# Substitutions in a minibinder against a bacterial GIY-YIG domain-containing protein

The target is a bacterial GIY-YIG domain-containing protein.

Target sequence: MFIVYVIRSTSSGKIYIGYTSDIEKRVKQHNLELPHRSKSYTYKNKGPWRIIYKEEYNTRIEAVKREKQLKSSKGRDYIKKLLNKVP

Starting minibinder: MDRDEILEILLDILSSSDTEEERIKDFIEFFKENVGAKEFLEFFDNLDEEEIEVLLLKSDLSSEEDLKKFVKKAYRFFQKDREKFIKWINQ

The two are predicted to dock like this:
Amino acid sequence: MFIVYVIRSTSSGKIYIGYTSDIEKRVKQHNLELPHRSKSYTYKNKGPWRIIYKEEYNTRIEAVKREKQLKSSKGRDYIKKLLNKVP
Amino acid sequence: MDRDEILEILLDILSSSDTEEERIKDFIEFFKENVGAKEFLEFFDNLDEEEIEVLLLKSDLSSEEDLKKFVKKAYRFFQKDREKFIKWINQ
């Protein structure tokens, strides 16, 4: 089981899109509760990071393809709609 | 560290906007700190078709040949640094 996820920084409002086989561990890494690569986007940009959206896939290749799609201009528009409220 | 986690981190490095040299340095540093020489060799020696496909897909590399070039450069840096470390320890 693979999860494509979107997290948002509560301090800056910045967005990170990724995939993982272990969402609990990965979010802890992003929030520096577990070791995290110092050159990563979520290390360089202050958290806390919270999950705002996720999708589940049976295979890694499906998850990676979806992750790439969400990082495109159309995918980011989709995420903006998820974050916006109807006036 | 398991194979899925290694692959996820490698995919993060390859999808970055960094230069090829910076990606190689990140990759070597990651393996030195978390994995080690034996697991590094075993990871790349045992890549399957699915793993190669996801690495190419996320890295924007155009071919398996480009991936092999990146791996070869990273492997050389790792071996060179390891030899220095071993020599220093055995003084």
């Amino acid at each position: 089981m693979f999860i494509v996820y979107v997290i948002r920084s509560t301090s800056s409002g910045k967005i990170y899109i990724g995939y993982t086989s272990d969402i609990e561990k990965r979010v802890k890494q992003h929030n520096l509760e577990l070791p995290h690569r110092s050159k990563s986007y979520t290390y360089k940009n202050k958290g806390p990071w919270r999950i705002i959206y996720k999708e589940e896939y049976n295979t890694r290749i499906e998850a990676v393809k979806r992750e790439k799609q969400l990082k495109s201009s159309k995918g980011r528009d989709y995420i903006k709609k998820l974050l916006n409220k109807v006036p | 560290m398991d194979r899925d986690e290694i692959l996820e981190i490698l995919l993060d490095i390859l999808s970055s906007s960094d230069t090829e040299e910076e990606r190689i340095k990140d990759f070597i540093e990651f393996f030195k700190e978390n994995v080690g020489a034996k697991e590094f060799l075993e990871f790349f020696d045992n890549l399957d078709e699915e793993e190669i496909e996801v690495l190419l897909l996320k890295s924007d590399l155009s071919s398996e040949e480009d991936l092999k070039k990146f791996v070869k450069k990273a492997y050389r840096f790792f071996q060179k640094d390891r030899e220095k470390f071993i020599k220093w320890i055995n003084q």

Nothing here is measured in a lab: the structures are predicted, and each substitution's effect is judged from the computed interface.

## Trial 1: Leu11 to Gln and Asp60 to Asn

If you change Leu11 to Gln and Asp60 to Asn in this binder, predicted binding stays about where it is. The first substitution makes a helix 1 side chain polar, and the second removes a charge from a loop. Neither version docks convincingly, so there are no reliable contacts to compare, and the starting sequence remains the working design.

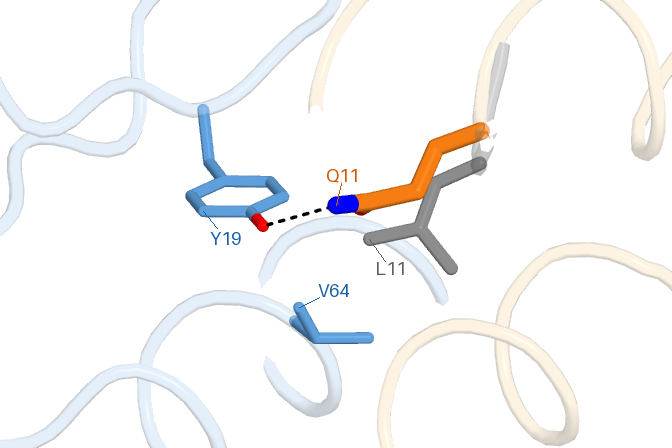
Leu11 to Gln near target Tyr19 and Val64, with the old side chain in gray, the new one in orange and target residues in blue. Here and below, any dashes link polar atoms that lie close in one sampled model; the discussion ignores those that don't recur across predictions.

## Trial 2: Glu50 to Gln and Val54 to Asn

Checked in silico, Glu50 to Gln with Val54 to Asn looks like a downgrade. Both sit in helix 4, and the binder's placement is uncertain before and after. Losing an acid could matter, as could trading a hydrophobic side chain for an amide, but the pair does not separate these effects.

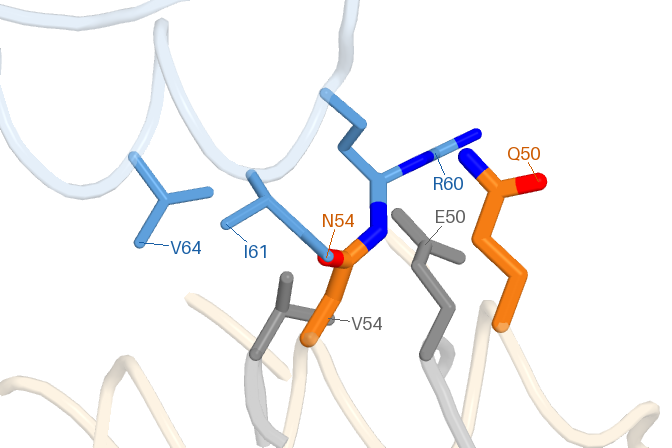
Val54 to Asn and Glu50 to Gln, with target Arg60, Ile61 and Val64.

## Trial 3: Val54 to Glu

Val54 to Glu leaves the binder's predicted hold on the target looser than the working design's. There is no dependable docking to explain it. Since both designs with a polar residue at 54 lose ground, a reasonable inference is that this spot prefers a nonpolar side chain.

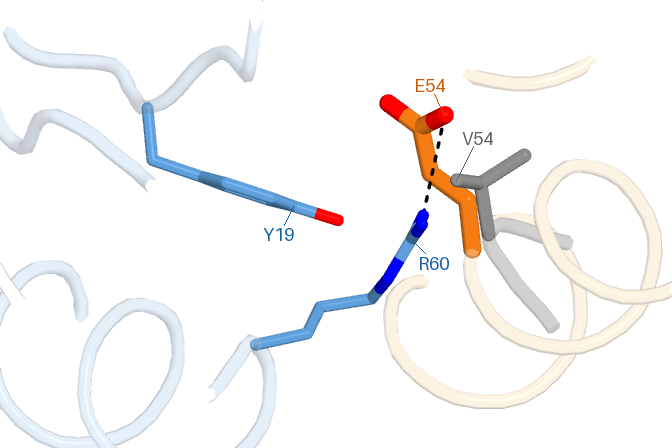
Val54 to Glu, with the old binder superimposed on the new pose, alongside target Tyr19 and Arg60.

## Trial 4: Glu5 to Asp

Shorten Glu5 to Asp, and computed binding hardly moves. This helix 1 position keeps its negative charge and gives up a methylene of reach. The binder still has no settled position on the target, and the substitution is not kept.

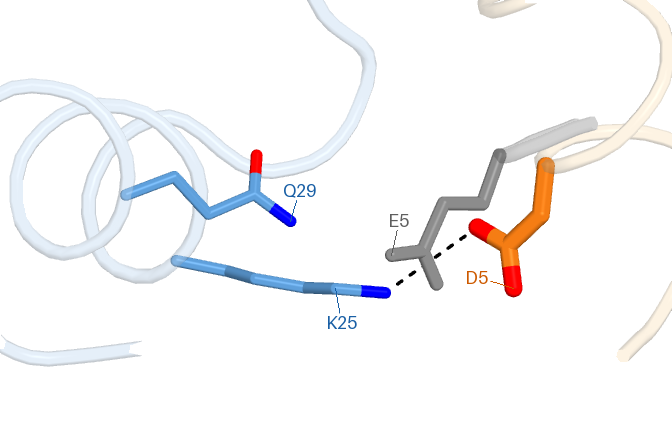
Glu5 to Asp, with target Lys25 and Gln29.

## Trial 5: Glu5 to Met and Glu50 to Arg

In the calculation, Glu5 to Met with Glu50 to Arg looks like a wash. This variant does dock clearly enough to inspect: Met5 just grazes target Gln29, and Arg50 finds no lasting partner. Neither new side chain adds much to the interface, which fits the flat result, and the working design is unchanged.

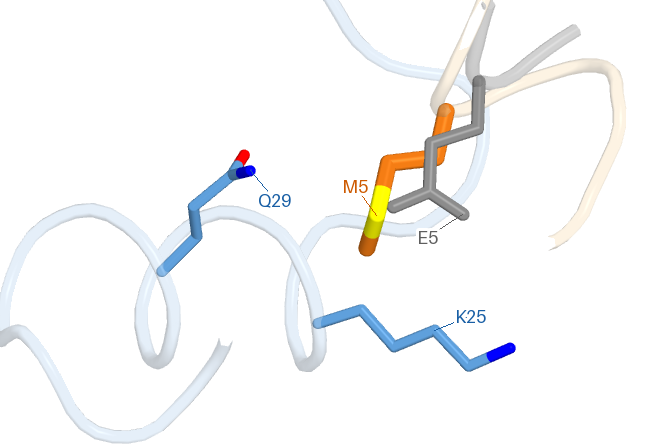
Glu5 to Met, with target Lys25 and Gln29.

## Trial 6: Leu7 to Glu

Leu7 to Glu loosens the modelled grip relative to the working design. A charge replaces a hydrophobic side chain in helix 1, which could disturb either the binder's own packing or a surface it offers the target. With both placements uncertain, the contacts cannot say which.

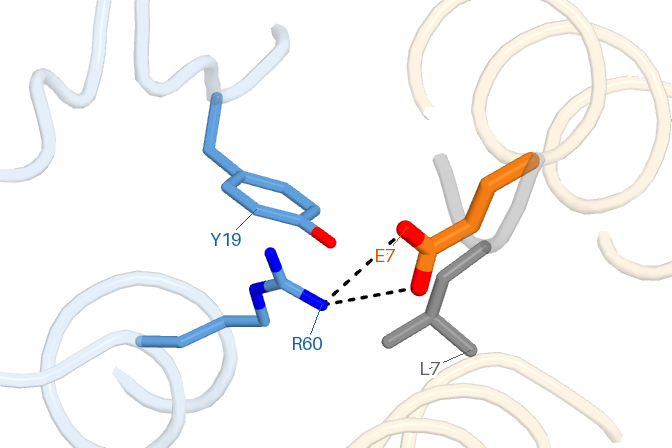
Leu7 to Glu, with target Tyr19 and Arg60.

## Trial 7: Val54 to Ala

If you trim Val54 to Ala, predicted binding stays roughly level, and the valine is retained. The docking remains unresolved, but the series is informative. Alanine is tolerated where the glutamate and asparagine designs fall back, suggesting that staying nonpolar matters more here than keeping valine's full bulk.

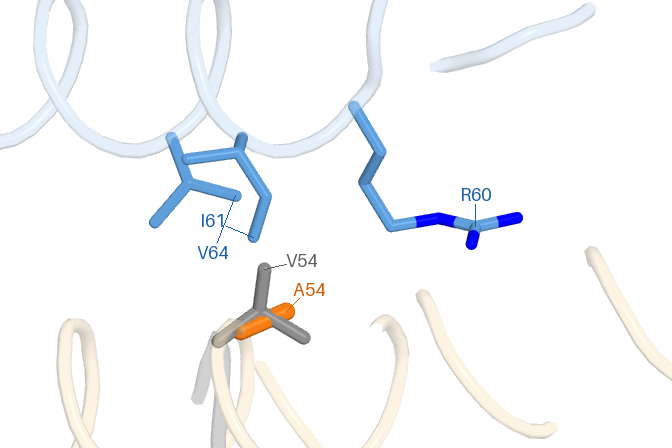
Val54 to Ala, with target Arg60, Ile61 and Val64.

## Trial 8: Glu50 to Asp

Tested computationally, Glu50 to Asp comes out about even and is not adopted. The acid moves closer to the backbone, again without a trustworthy binding geometry. Together with the flat result for the Arg50 design, this suggests that the starting binder is fairly indifferent to position 50.

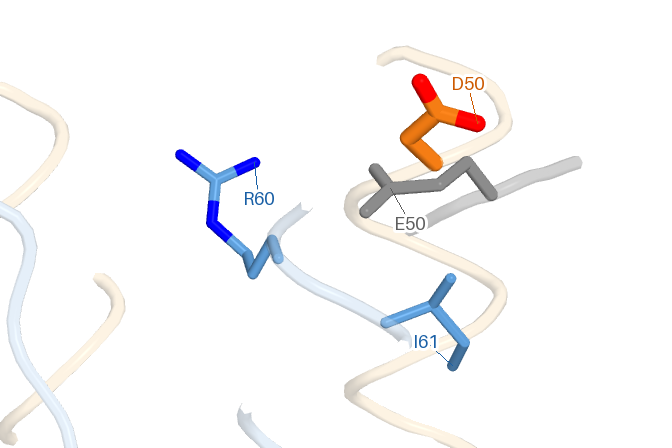
Glu50 to Asp, with target Arg60 and Ile61.

## Trial 9: Glu5 to Ala

Glu5 to Ala leaves the expected hold much as it is in the working design, which stands. No reliable pose emerges. Aspartate, alanine and, as part of a pair, methionine all make little difference here, so this glutamate seems dispensable in the starting sequence.

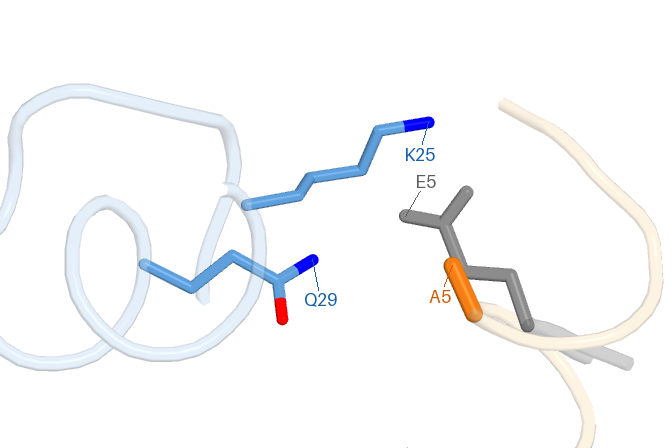
Glu5 to Ala, with target Lys25 and Gln29.

## Trial 10: Glu53 to Pro

Change Glu53 to Pro, and predicted binding goes down. Neither complex is defined well enough to point to a lost contact. Proline lacks the amide hydrogen needed for helical hydrogen bonding, so distortion of helix 4 is a plausible cause.

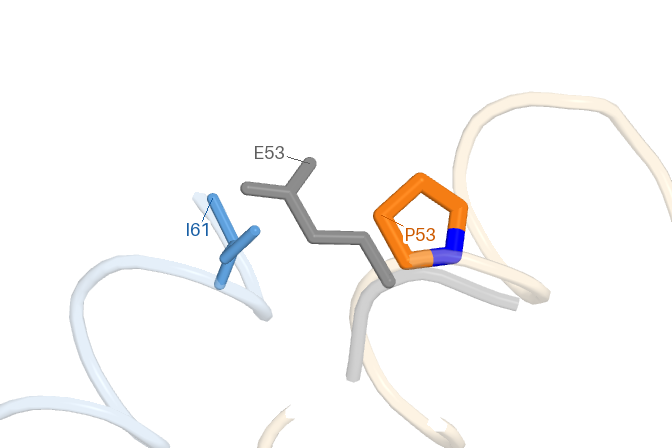
Glu53 to Pro, with target Ile61.

## Trial 11: Lys58 to Ala

Checked in silico, Lys58 to Ala looks like an upgrade, and it enters the working design. The binder now takes a well-defined position, although Ala58, in helix 4, makes no persistent contact with the target.

The benefit therefore probably comes from what is removed. The target is rich in lysine and arginine, and binder Leu57, next door, lies against target Val64 and Lys65, with a backbone hydrogen bond to target Lys68. A long, positive side chain may be unwelcome near that surface. Alanine may also steady the helix.

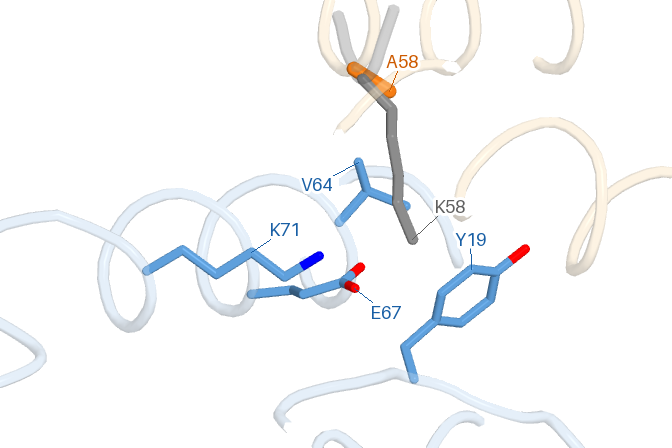
Lys58 to Ala, with target Tyr19, Val64, Glu67 and Lys71.

## Trial 12: Val35 to Gly

Val35 to Gly tightens the predicted hold over the working design and is carried forward. This loop position has no consistent contact with the target as either residue, and the only change elsewhere is that binder Asp26 stops resting against target Lys39. The contacts do not explain the gain. Glycine allows backbone angles that valine disfavors, so it might let the neighboring helices settle differently.

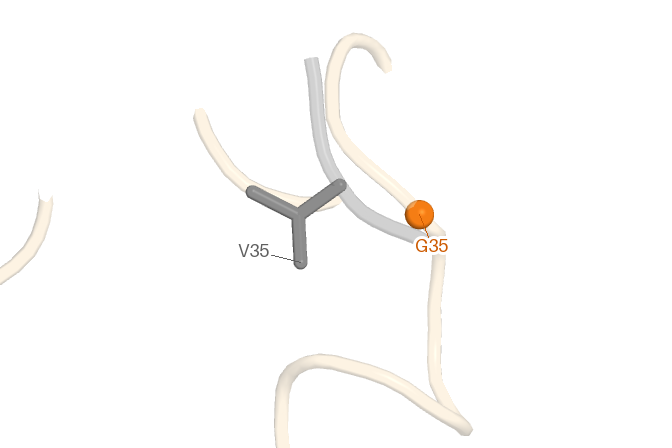
Val35 to Gly, with no target residue near enough to draw.

## Trial 13: Ser16 to Glu and Leu57 to Ile

If you change Ser16 to Glu and Leu57 to Ile, computed binding goes up, and both join the working design. Ser16, in helix 1, has no regular partner. The longer Glu16 lies against target Tyr16 and hydrogen bonds to it, forms a salt bridge with target Arg37, and accepts a hydrogen bond from the backbone of target Tyr41.

In helix 4, Ile57 keeps leucine's packing against target Val64 and Lys65, while the contact with target Lys68 shifts from a backbone hydrogen bond to packing. Elsewhere, binder Asp12 switches its salt bridge from target Arg37 to Arg26, binder Ser15 meets target Lys71, and binder Glu5 loses its hydrogen bond to target Gln29. The new polar network is a tempting explanation, but neither substitution is tested alone.

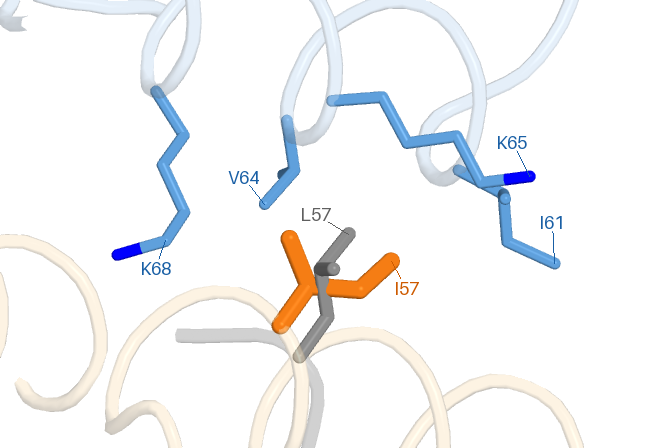
Leu57 to Ile, with target Ile61, Val64, Lys65 and Lys68.

## Trial 14: Leu7 to Phe and Glu8 to Pro

In the prediction, Leu7 to Phe with Glu8 to Pro looks like a severe downgrade, and both are dropped. Phe7 leans on target Arg60 just as leucine does. Glu8, however, packs against target Tyr19 and Thr20 and hydrogen bonds to Thr20 and the backbone of target Ser21, whereas Pro8 keeps only the Tyr19 contact.

The disturbance runs along helix 1. Binder Asp4, Glu5 and Leu11 gain packing against target Ser21, Lys25 and Val64, respectively, but binder Ser15 leaves target Lys71 and binder Glu16 loses its hydrogen bond to target Tyr16. Lost hydrogen bonds and a proline-strained helix could account for the fall, though the bulkier phenylalanine may contribute.

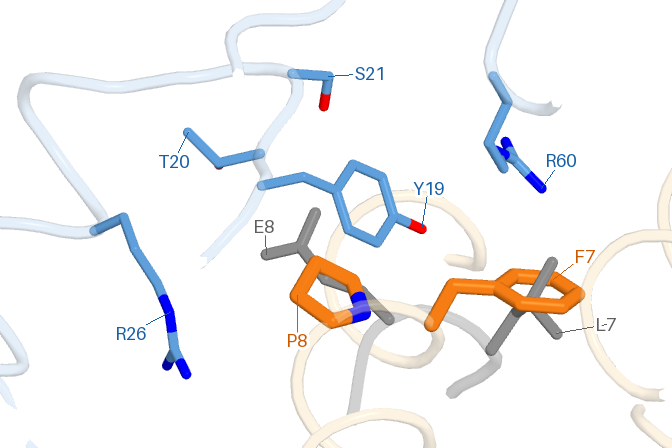
Glu8 to Pro and Leu7 to Phe, with target Tyr19, Thr20, Ser21, Arg26 and Arg60.

## Trial 15: Glu5 to Asp and Ile9 to Glu

Glu5 to Asp with Ile9 to Glu leaves the modelled hold tighter than the working design's, and both are kept. Ile9 only brushes target Arg37. Glu9 packs against that arginine, forms salt bridges with it and target Arg26, and hydrogen bonds to target His36 and the Arg37 backbone. A carboxylate suits this cluster of positive charges and hydrogen bond donors.

Asp5 preserves the salt bridge to target Lys25 and restores a hydrogen bond to target Gln29. Binder Asp2 also pairs with target Lys25, binder Asp4 hydrogen bonds to target Ser21, and binder Phe30 settles against target Arg37. Glu5 to Asp alone is neutral in trial 4, which hints at Glu9, but that earlier binder has no defined pose, so the credit stays with the pair.

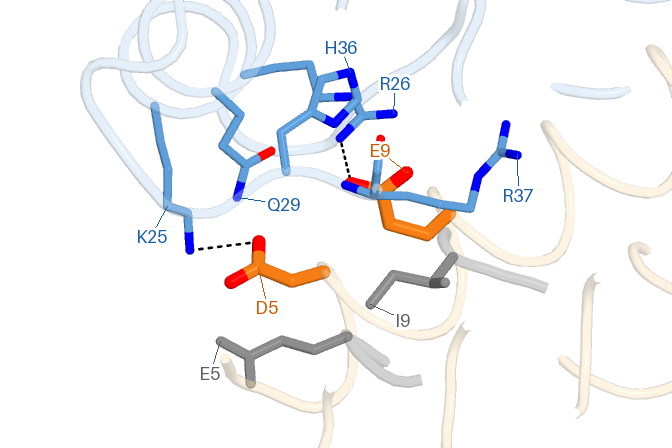
Ile9 to Glu and Glu5 to Asp, with target Lys25, Arg26, Gln29, His36 and Arg37.

## Trial 16: Ile13 to Phe

Enlarge Ile13 to Phe, and predicted binding falls sharply, so isoleucine stays. Either side chain packs from helix 1 against target Arg37, but with phenylalanine, binder Glu16 loses its hydrogen bond to target Tyr16. An unfavorable approach between binder Lys25 and target Lys39 also disappears, without rescuing the design. The ring may crowd the target loop around Arg37, although the contact changes are modest for so large a drop.

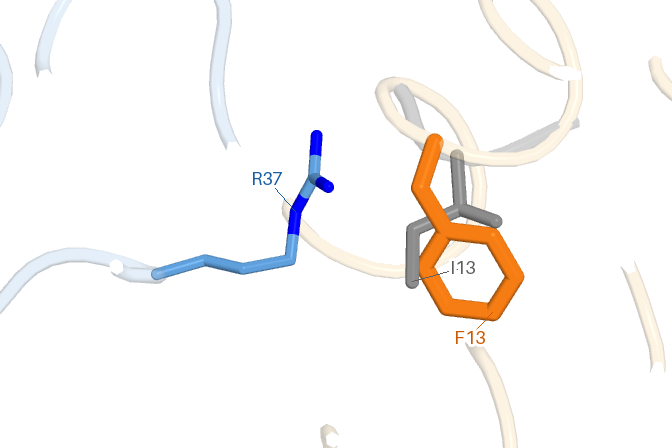
Ile13 to Phe, with target Arg37.

## Trial 17: Phe30 to Ala

Checked in silico, Phe30 to Ala looks like a major step down and is rejected. Phe30 reaches from helix 2 to pack against target Arg37, which alanine scarcely reaches. Binder Glu9 also loses its hydrogen bond to that arginine's backbone, and separating binder Lys25 from target Lys39 again fails to compensate. The ring probably helps hold the arginine where the binder's acids can engage it, and it may support the binder's own fold too.

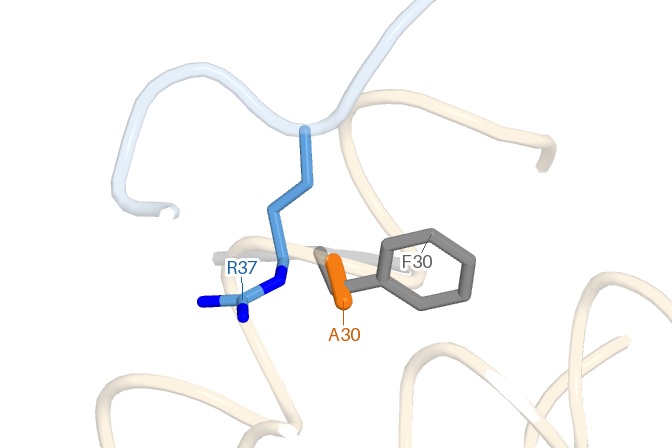
Phe30 to Ala, with target Arg37.

## The substitutions carried forward

The best design combines Glu5 to Asp, Ile9 to Glu, Ser16 to Glu, Val35 to Gly, Leu57 to Ile and Lys58 to Ala. It is predicted to bind far better than the start, with a confidently modelled interface.

Final sequence: MDRDDILEELLDILSESDTEEERIKDFIEFFKENGGAKEFLEFFDNLDEEEIEVLLIASDLSSEEDLKKFVKKAYRFFQKDREKFIKWINQ

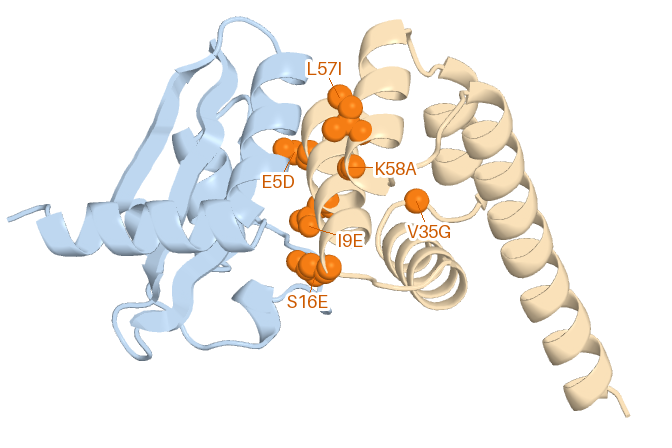
The whole final complex, with the target in pale blue, the binder in pale orange and side chains that differ from the start as orange spheres.

## What this target wants from a binder

The predictions favor an acidic helix 1 laid against a basic surface. Binder Asp2 and Asp5 pair with target Lys25, and binder Asp4 with target Arg60. Binder Glu8, Glu9 and Asp12 engage target Arg26, while binder Glu9 and Glu16 engage target Arg37. Several of these acids also make hydrogen bonds, notably Glu8 to target Thr20 and Ser21, and Glu16 to target Tyr16. Beyond that helix, binder Glu29, Glu50 and Asp60 form salt bridges with target Lys39, Arg60 and Lys68, respectively.

The favored designs also have well-fitted nonpolar packing. Against target Arg37, the predictions prefer isoleucine to an aromatic ring at binder position 13, and phenylalanine to a small residue at 30. Binder Leu7 and Leu11 rest on target Arg60 and Tyr19, while binder Val54 and Ile57 cover the target helix at Arg60, Ile61, Val64 and Lys65. Alanine at binder position 58 and glycine at 35 are favored without steady contacts of their own.

The predictions argue against an acid at binder position 7, a polar residue at 54 and lysine at 58. They also counsel against proline in the contacting helices, since both designs that introduce one fare worse.